Mutations in a nanobody against a Bacillus DUF1653 protein

The target is a DUF1653 domain-containing protein from Bacillus, possibly just one domain of it.

Target sequence: MVTCTSIINRKNIVFGVIALPVTEFTGDFVDLRENLVAQDAHTPDGEAIREVRLYCYKGVVFIDREKPHVIYQAEVDYGTDKVWAREVDEFFGMQKLPSGELVKRFVMIETNK

Starting nanobody, numbered sequentially: QVQLVETGGGSVQAGDSLTLSCAASERTFRADFMGWYRQVPGKEREPVAALFSESGITNYADSVEGRFTISRDNAKNTMYLRMSSLKPEDTAVYYCAAVRYDYSGERYDYWGQGTQVTVSS

Backbone model:
Amino acid sequence: MVTCTSIINRKNIVFGVIALPVTEFTGDFVDLRENLVAQDAHTPDGEAIREVRLYCYKGVVFIDREKPHVIYQAEVDYGTDKVWAREVDEFFGMQKLPSGELVKRFVMIETNK
Amino acid sequence: QVQLVETGGGSVQAGDSLTLSCAASERTFRADFMGWYRQVPGKEREPVAALFSESGITNYADSVEGRFTISRDNAKNTMYLRMSSLKPEDTAVYYCAAVRYDYSGERYDYWGQGTQVTVSS
């Protein structure tokens, strides 16, 4: 697992798995087995957090969306089932600070101490 | 108990179109995903099309893609399978299915009793 921090929110997270979009699922769809609901990291500010269903099929996690997502847990939620889902492109992408500077949305940090 | 009821089956000629409907017995029924299966006697039931309720994402078996369209009418709480360019190979009993998860994460599967579609040459 990889530990990261959000540049803007100052939150530590653990990167867990990549969930594939259900558009890539090719099996028997009643054999998809749900086991978790993720919090949608793309929920607009000020709105109640949207939830998205995760499914498991033969060890692969699928998400009820059109794009692959990183599934991760924020430090405040460690030891619970609460996880976040963020599009892969955004998780590993850049964001613009109010100053106009482009930075990575998440950076790797050391977890010891 | 919620029951799923298929309608719209029948006999048609190759090249014709036919639309199947699947209605839940309770107006407030909501599924996390739902879809259609078909079964030819002596063979295993196979998936045909799926619809994920929140996202609206659809998925199709290769053998029907481009010819069949799954859709939902939220006002009627009814799912449809529009089948066009029908072939004799599409002859089967068609079943609708739905999956719902409750607040505790418990899974409930619902199946209709099936409707016959027969496509003649």

All structures and binding effects here are computed, not measured.

1. What happens with glycine in place of Glu54 and alanine in place of Ile57, both in the nanobody's CDR2? Prediction: the effect is positive, and both mutations are kept. Ala57 retains only Glu66 of isoleucine's four target partners, but the backbones of binder Gly54 and Ser55 gain hydrogen bonds to target Asp64. Removing an acid near that aspartate may help, though neither mutation is tested alone.

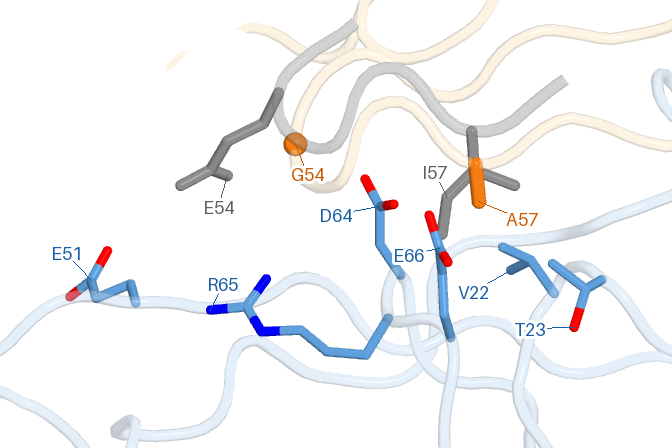
Gly54 and Ala57 near target Val22, Thr23 and Asp64 to Glu66, with old side chains gray, new ones orange and target residues blue. Only one of the repeated predictions is pictured each time, with dashes for its possible hydrogen bonds; only those that persist from model to model count as bonds in the text.

2. What about glutamine in place of Arg107, in CDR3? Prediction: affinity increases, and this becomes the best design so far. Arginine bonded to the backbone of target Val30 and Leu32 but lay against target Arg33. Glutamine keeps the Val30 bond and probably relieves the repulsion.

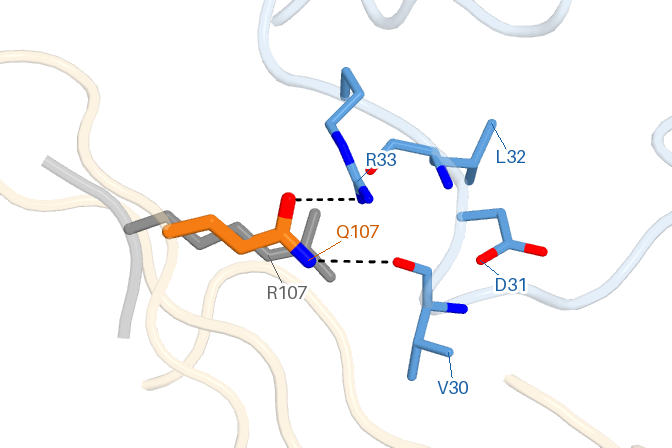
Gln107 with target Val30 to Arg33.

3. Suppose we put glutamate in place of Gly54 and leucine in place of Gln107? Prediction: the pair underperforms in silico and is dropped. Glu54 brings negative charge near target Asp64, and both backbone bonds gained in step 1 disappear. Leucine touches target Arg33 but loses the Val30 bond. Either mutation could be responsible.

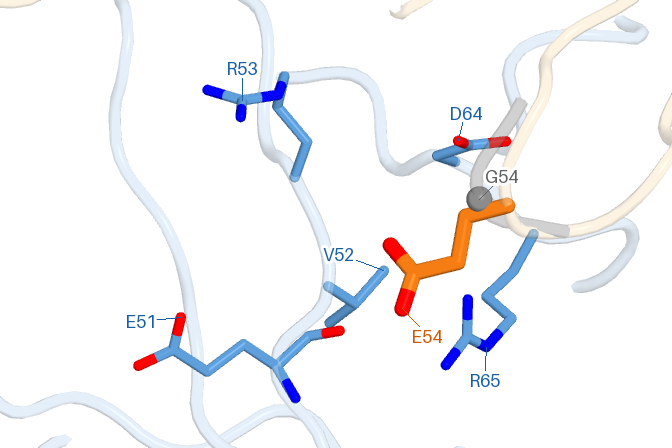
Glu54 near target Arg53, Asp64 and Arg65.

4. How does serine in place of Gly105 fare? Prediction: it is harmless, though no improvement, so glycine stays. This CDR3 position goes from grazing target Glu34 to hydrogen bonding with it, so an extra bond need not bring a gain.

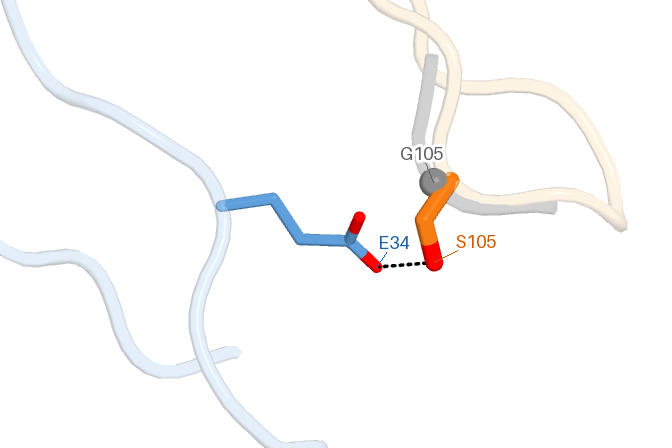
Ser105 with target Glu34.

5. What follows from methionine in place of Phe33, in CDR1, and tyrosine in place of Ser55? Prediction: binding diminishes, and neither is kept. Methionine meets the same target residues as the ring did: Phe29, Leu32 and Tyr55. The new tyrosine reaches target Glu66 but lacks serine's side-chain bond to Asp64. Their separate costs are unknown.

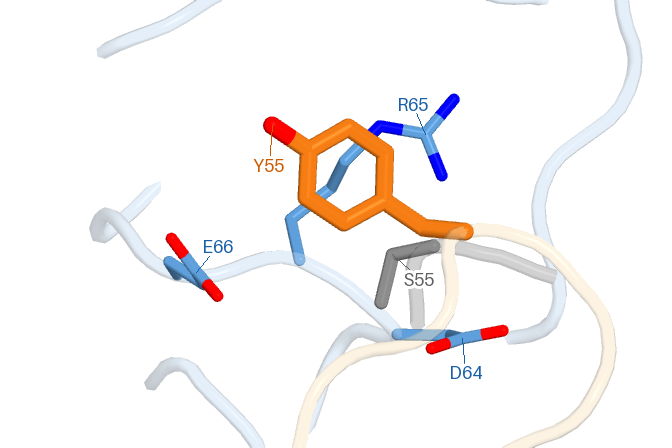
Binder Tyr55 with target Asp64, Arg65 and Glu66.

6. What does phenylalanine in place of Tyr101, in CDR3, do? Prediction: affinity holds level, and tyrosine stays. The ring still rests on target Glu34 and Tyr55, trading Arg53 for Arg33. The lost hydrogen bond to the target's Leu32 backbone appears dispensable.

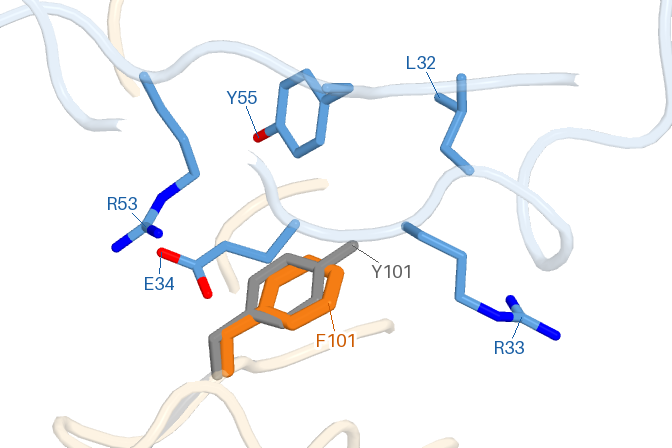
Phe101 near target Leu32 to Glu34, Arg53 and Tyr55.

7. And glutamate in place of Tyr101, with tryptophan in place of Asp109? Prediction: the effect is neutral, so neither is adopted. Glu101 forms a salt bridge with target Arg53 but sits near the like-charged Glu34. Trp109 covers target Phe29 and Val30, where aspartate hardly reached, while some packing elsewhere is lost.

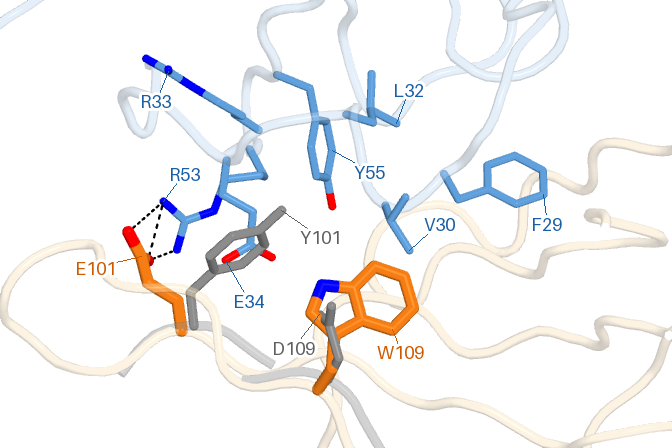
Glu101 and Trp109 near target Phe29, Val30, Glu34 and Arg53.

8. What comes of tyrosine in place of Phe33? Prediction: the effect is negative, and phenylalanine stays. The ring keeps its three partners and adds hydrogen bonds to the backbone of target Phe29 and Leu32. Perhaps burying a hydroxyl in this hydrophobic patch costs more than those bonds repay.

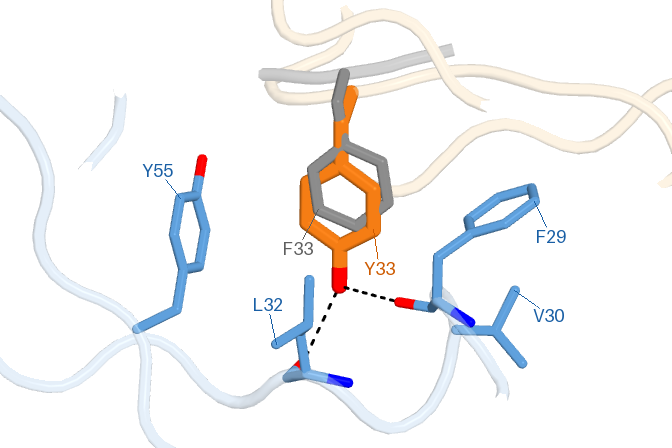
Tyr33 with target Phe29, Val30, Leu32 and Tyr55.

9. Now consider tyrosine in place of Asn59, in CDR2: what changes? Prediction: it is very harmful and is discarded. Asparagine bonded to the backbone of target Val22, Thr23 and Phe25. With tyrosine, no reliable binding arrangement emerges, plausibly because a bulky ring cannot stand in for that compact amide.

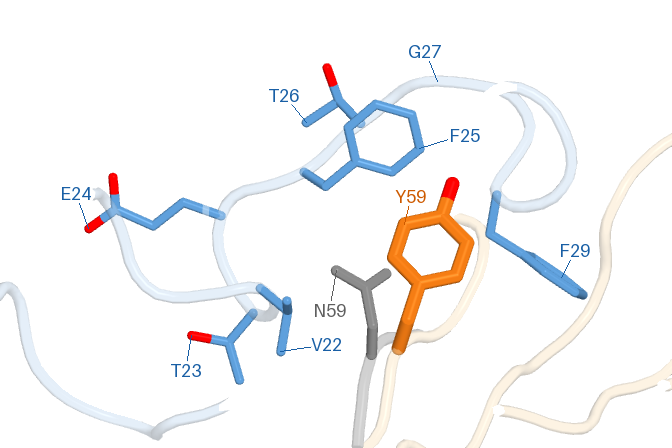
Tyr59 near target Val22 to Gly27 and Phe29.

10. How about isoleucine in place of Tyr101? Prediction: it performs about equally in silico and is not retained. Isoleucine touches target Glu34 and Tyr55 without tyrosine's Leu32 bond or Arg53 contact, suggesting that a ring is optional here.

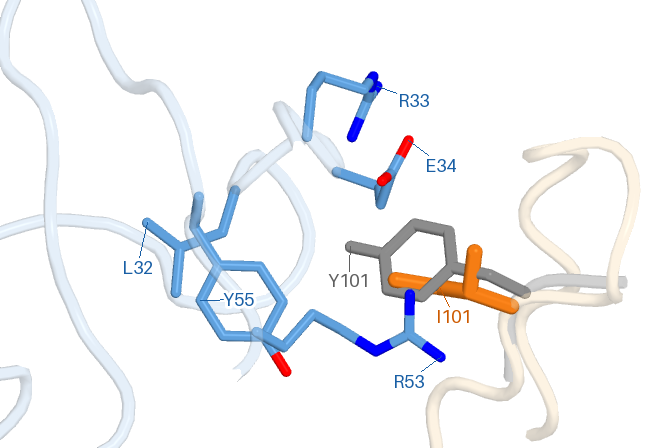
Ile101 near target Glu34, Arg53 and Tyr55.

11. Where does alanine in place of Thr58 lead? Prediction: binding is essentially unchanged, so threonine remains. Either side chain at this CDR2 position only brushes target Thr23, leaving little to gain or lose.

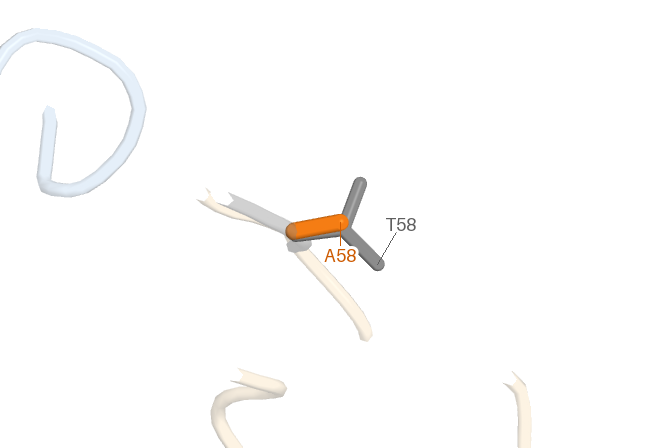
Ala58, with no target residue close enough to draw.

12. What is the effect of glutamate in place of Ser55? Prediction: affinity decreases, and serine stays. Glutamate gains a salt bridge with target Arg65, but loses both hydrogen bonds to Asp64 and approaches the target's acidic Asp40. Serine's hold on Asp64 seems worth more than the new charge pair.

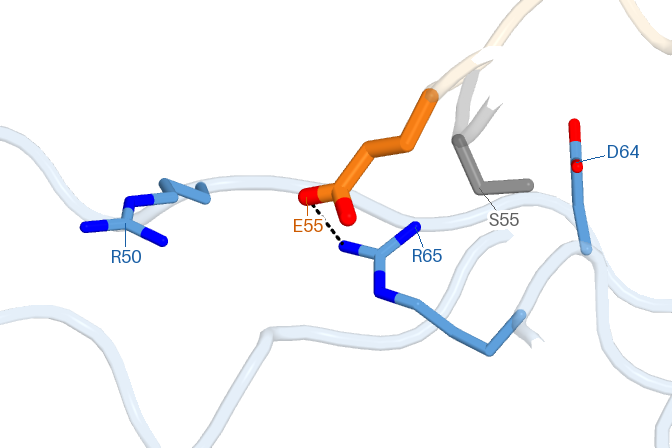
Glu55 near target Arg50, Asp64 and Arg65.

13. What does glutamate in place of Tyr101 do alone? Prediction: it neither boosts nor diminishes binding, and is set aside. Glu101 pairs with target Arg53, but binder Asp32 loses its own salt bridge there, and both acids lie near target Glu34. One bridge apparently just replaces another.

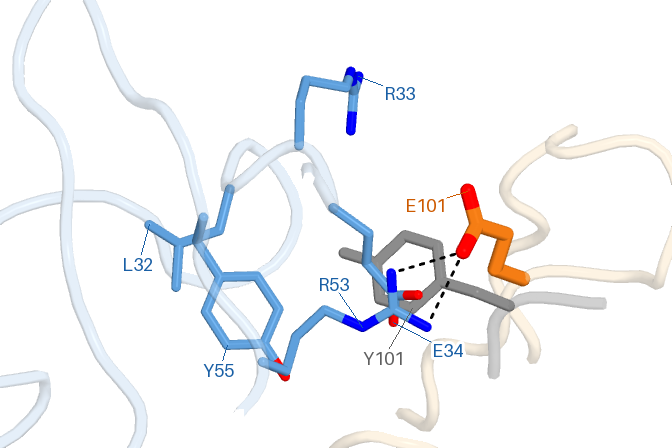
Glu101 near target Glu34, Arg53 and Tyr55.

14. What if we have serine in place of Gly54 and methionine in place of Gln107? Prediction: the combination is harmful and is dropped. Ser54 keeps the backbone bond to target Asp64 and adds a bond to Arg65. Methionine makes only glancing contact and loses the bond to target Val30, a plausible cause, though not an isolated one.

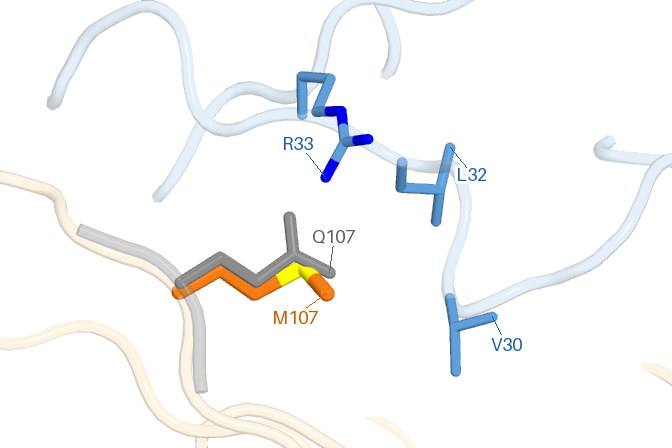
Met107 near target Val30, Leu32 and Arg33.

15. How do glutamine in place of Asp32, in CDR1, and tryptophan in place of Phe52, in CDR2, fare? Prediction: affinity decreases sharply, and both are rejected. Gln32 cannot form the salt bridge to target Arg53. Trp52 keeps target Val22, Leu32 and Tyr55 and adds Asp64, but binder Phe33 loses contact with Leu32 and Tyr55. Crowding, the lost charge or both may be to blame.

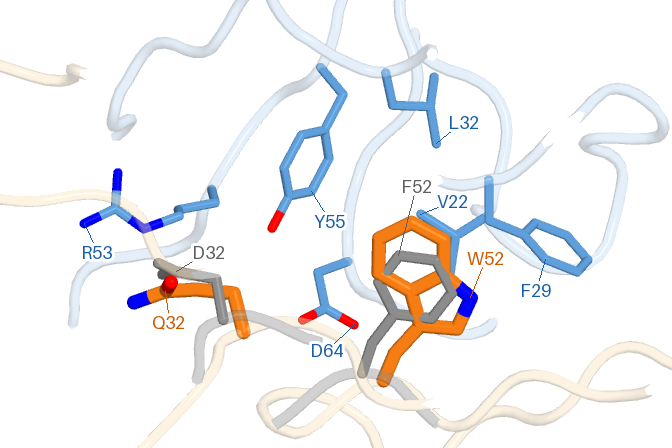
Gln32 and Trp52 near target Val22, Leu32, Arg53, Tyr55 and Asp64.

16. What about alanine in place of Gly35, in CDR1? Prediction: it boosts binding, giving a new best design so far. Glycine made no consistent target contact, whereas alanine's methyl group meets target Phe29, probably filling a small gap beside that ring.

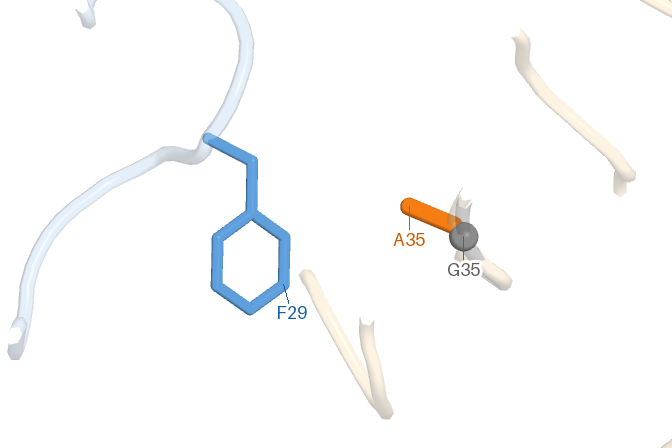
Ala35 with target Phe29.

17. What results from arginine in place of Ser53, in CDR2, and phenylalanine in place of Tyr101? Prediction: the effect is negligible, and neither is carried forward. Like the serine, the new arginine only skims target Asp64, forming no salt bridge. Phe101 exchanges the bond to target Leu32 for contact with Arg33.

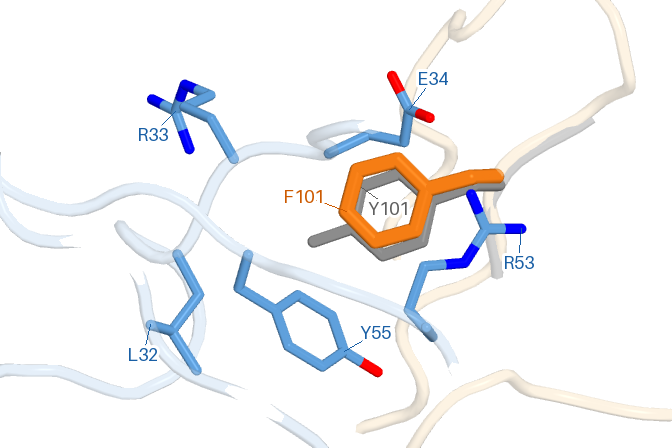
Phe101 near target Leu32, Arg33, Glu34 and Tyr55.

18. How does phenylalanine in place of Tyr101 behave alone, with Ala35 present? Prediction: affinity stays about the same, and tyrosine remains. The ring lies against target Arg33, Glu34, Arg53 and Tyr55 without the Leu32 bond, echoing the tolerance seen in step 6.

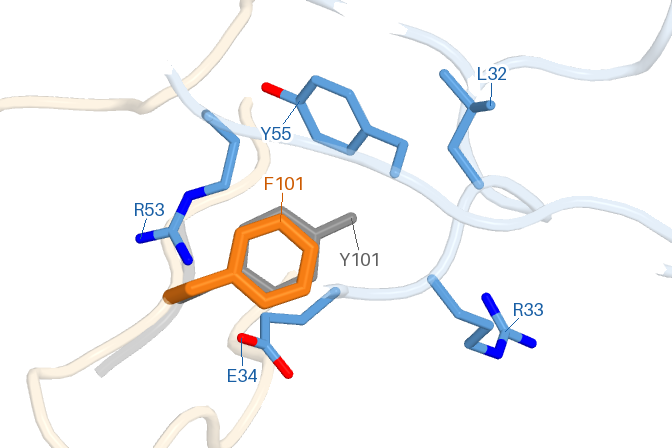
Phe101 with target Arg33, Glu34, Arg53 and Tyr55.

The best design overall comes from step 16 and carries Ala35, Gly54, Ala57 and Gln107. It far outperforms the starting nanobody in silico, with a confidently modelled interface.

Final sequence: QVQLVETGGGSVQAGDSLTLSCAASERTFRADFMAWYRQVPGKEREPVAALFSGSGATNYADSVEGRFTISRDNAKNTMYLRMSSLKPEDTAVYYCAAVRYDYSGEQYDYWGQGTQVTVSS

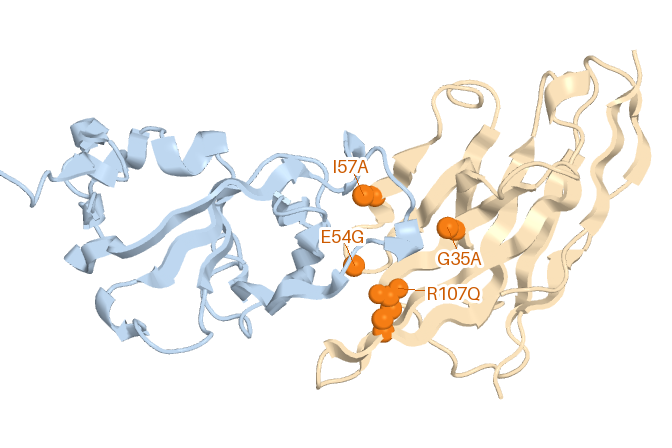
The final complex, with the target pale blue, the binder pale orange and side chains that differ from the start as orange spheres.

What, then, does this target want? The predictions favor close hydrophobic packing around its Phe29, supplied by binder Phe33, Ala35, Tyr37, Pro47 and Ala50, with Phe52 covering target Val22, Leu32 and Tyr55. They also favor compact polar contacts: binder Asn59 to the backbone of target Val22, Thr23 and Phe25, Gly54 and Ser55 to target Asp64, and Tyr37 to target Asp28. Position 107 does best with neutral glutamine, which bonds to the target's Val30 backbone and, in the final model, to Arg33. An acid facing target Arg53, here Asp32, seems worth keeping, while binder positions 58, 101 and 105 tolerate the changes tried.

The predictions argue against a hydroxyl on the binder's ring at 33, a bulky ring at 59, glutamate at 55 and arginine at 107. Glutamate at 54, tryptophan at 52 and hydrophobic side chains at 107 are suspect too, though judged only in pairs of mutations.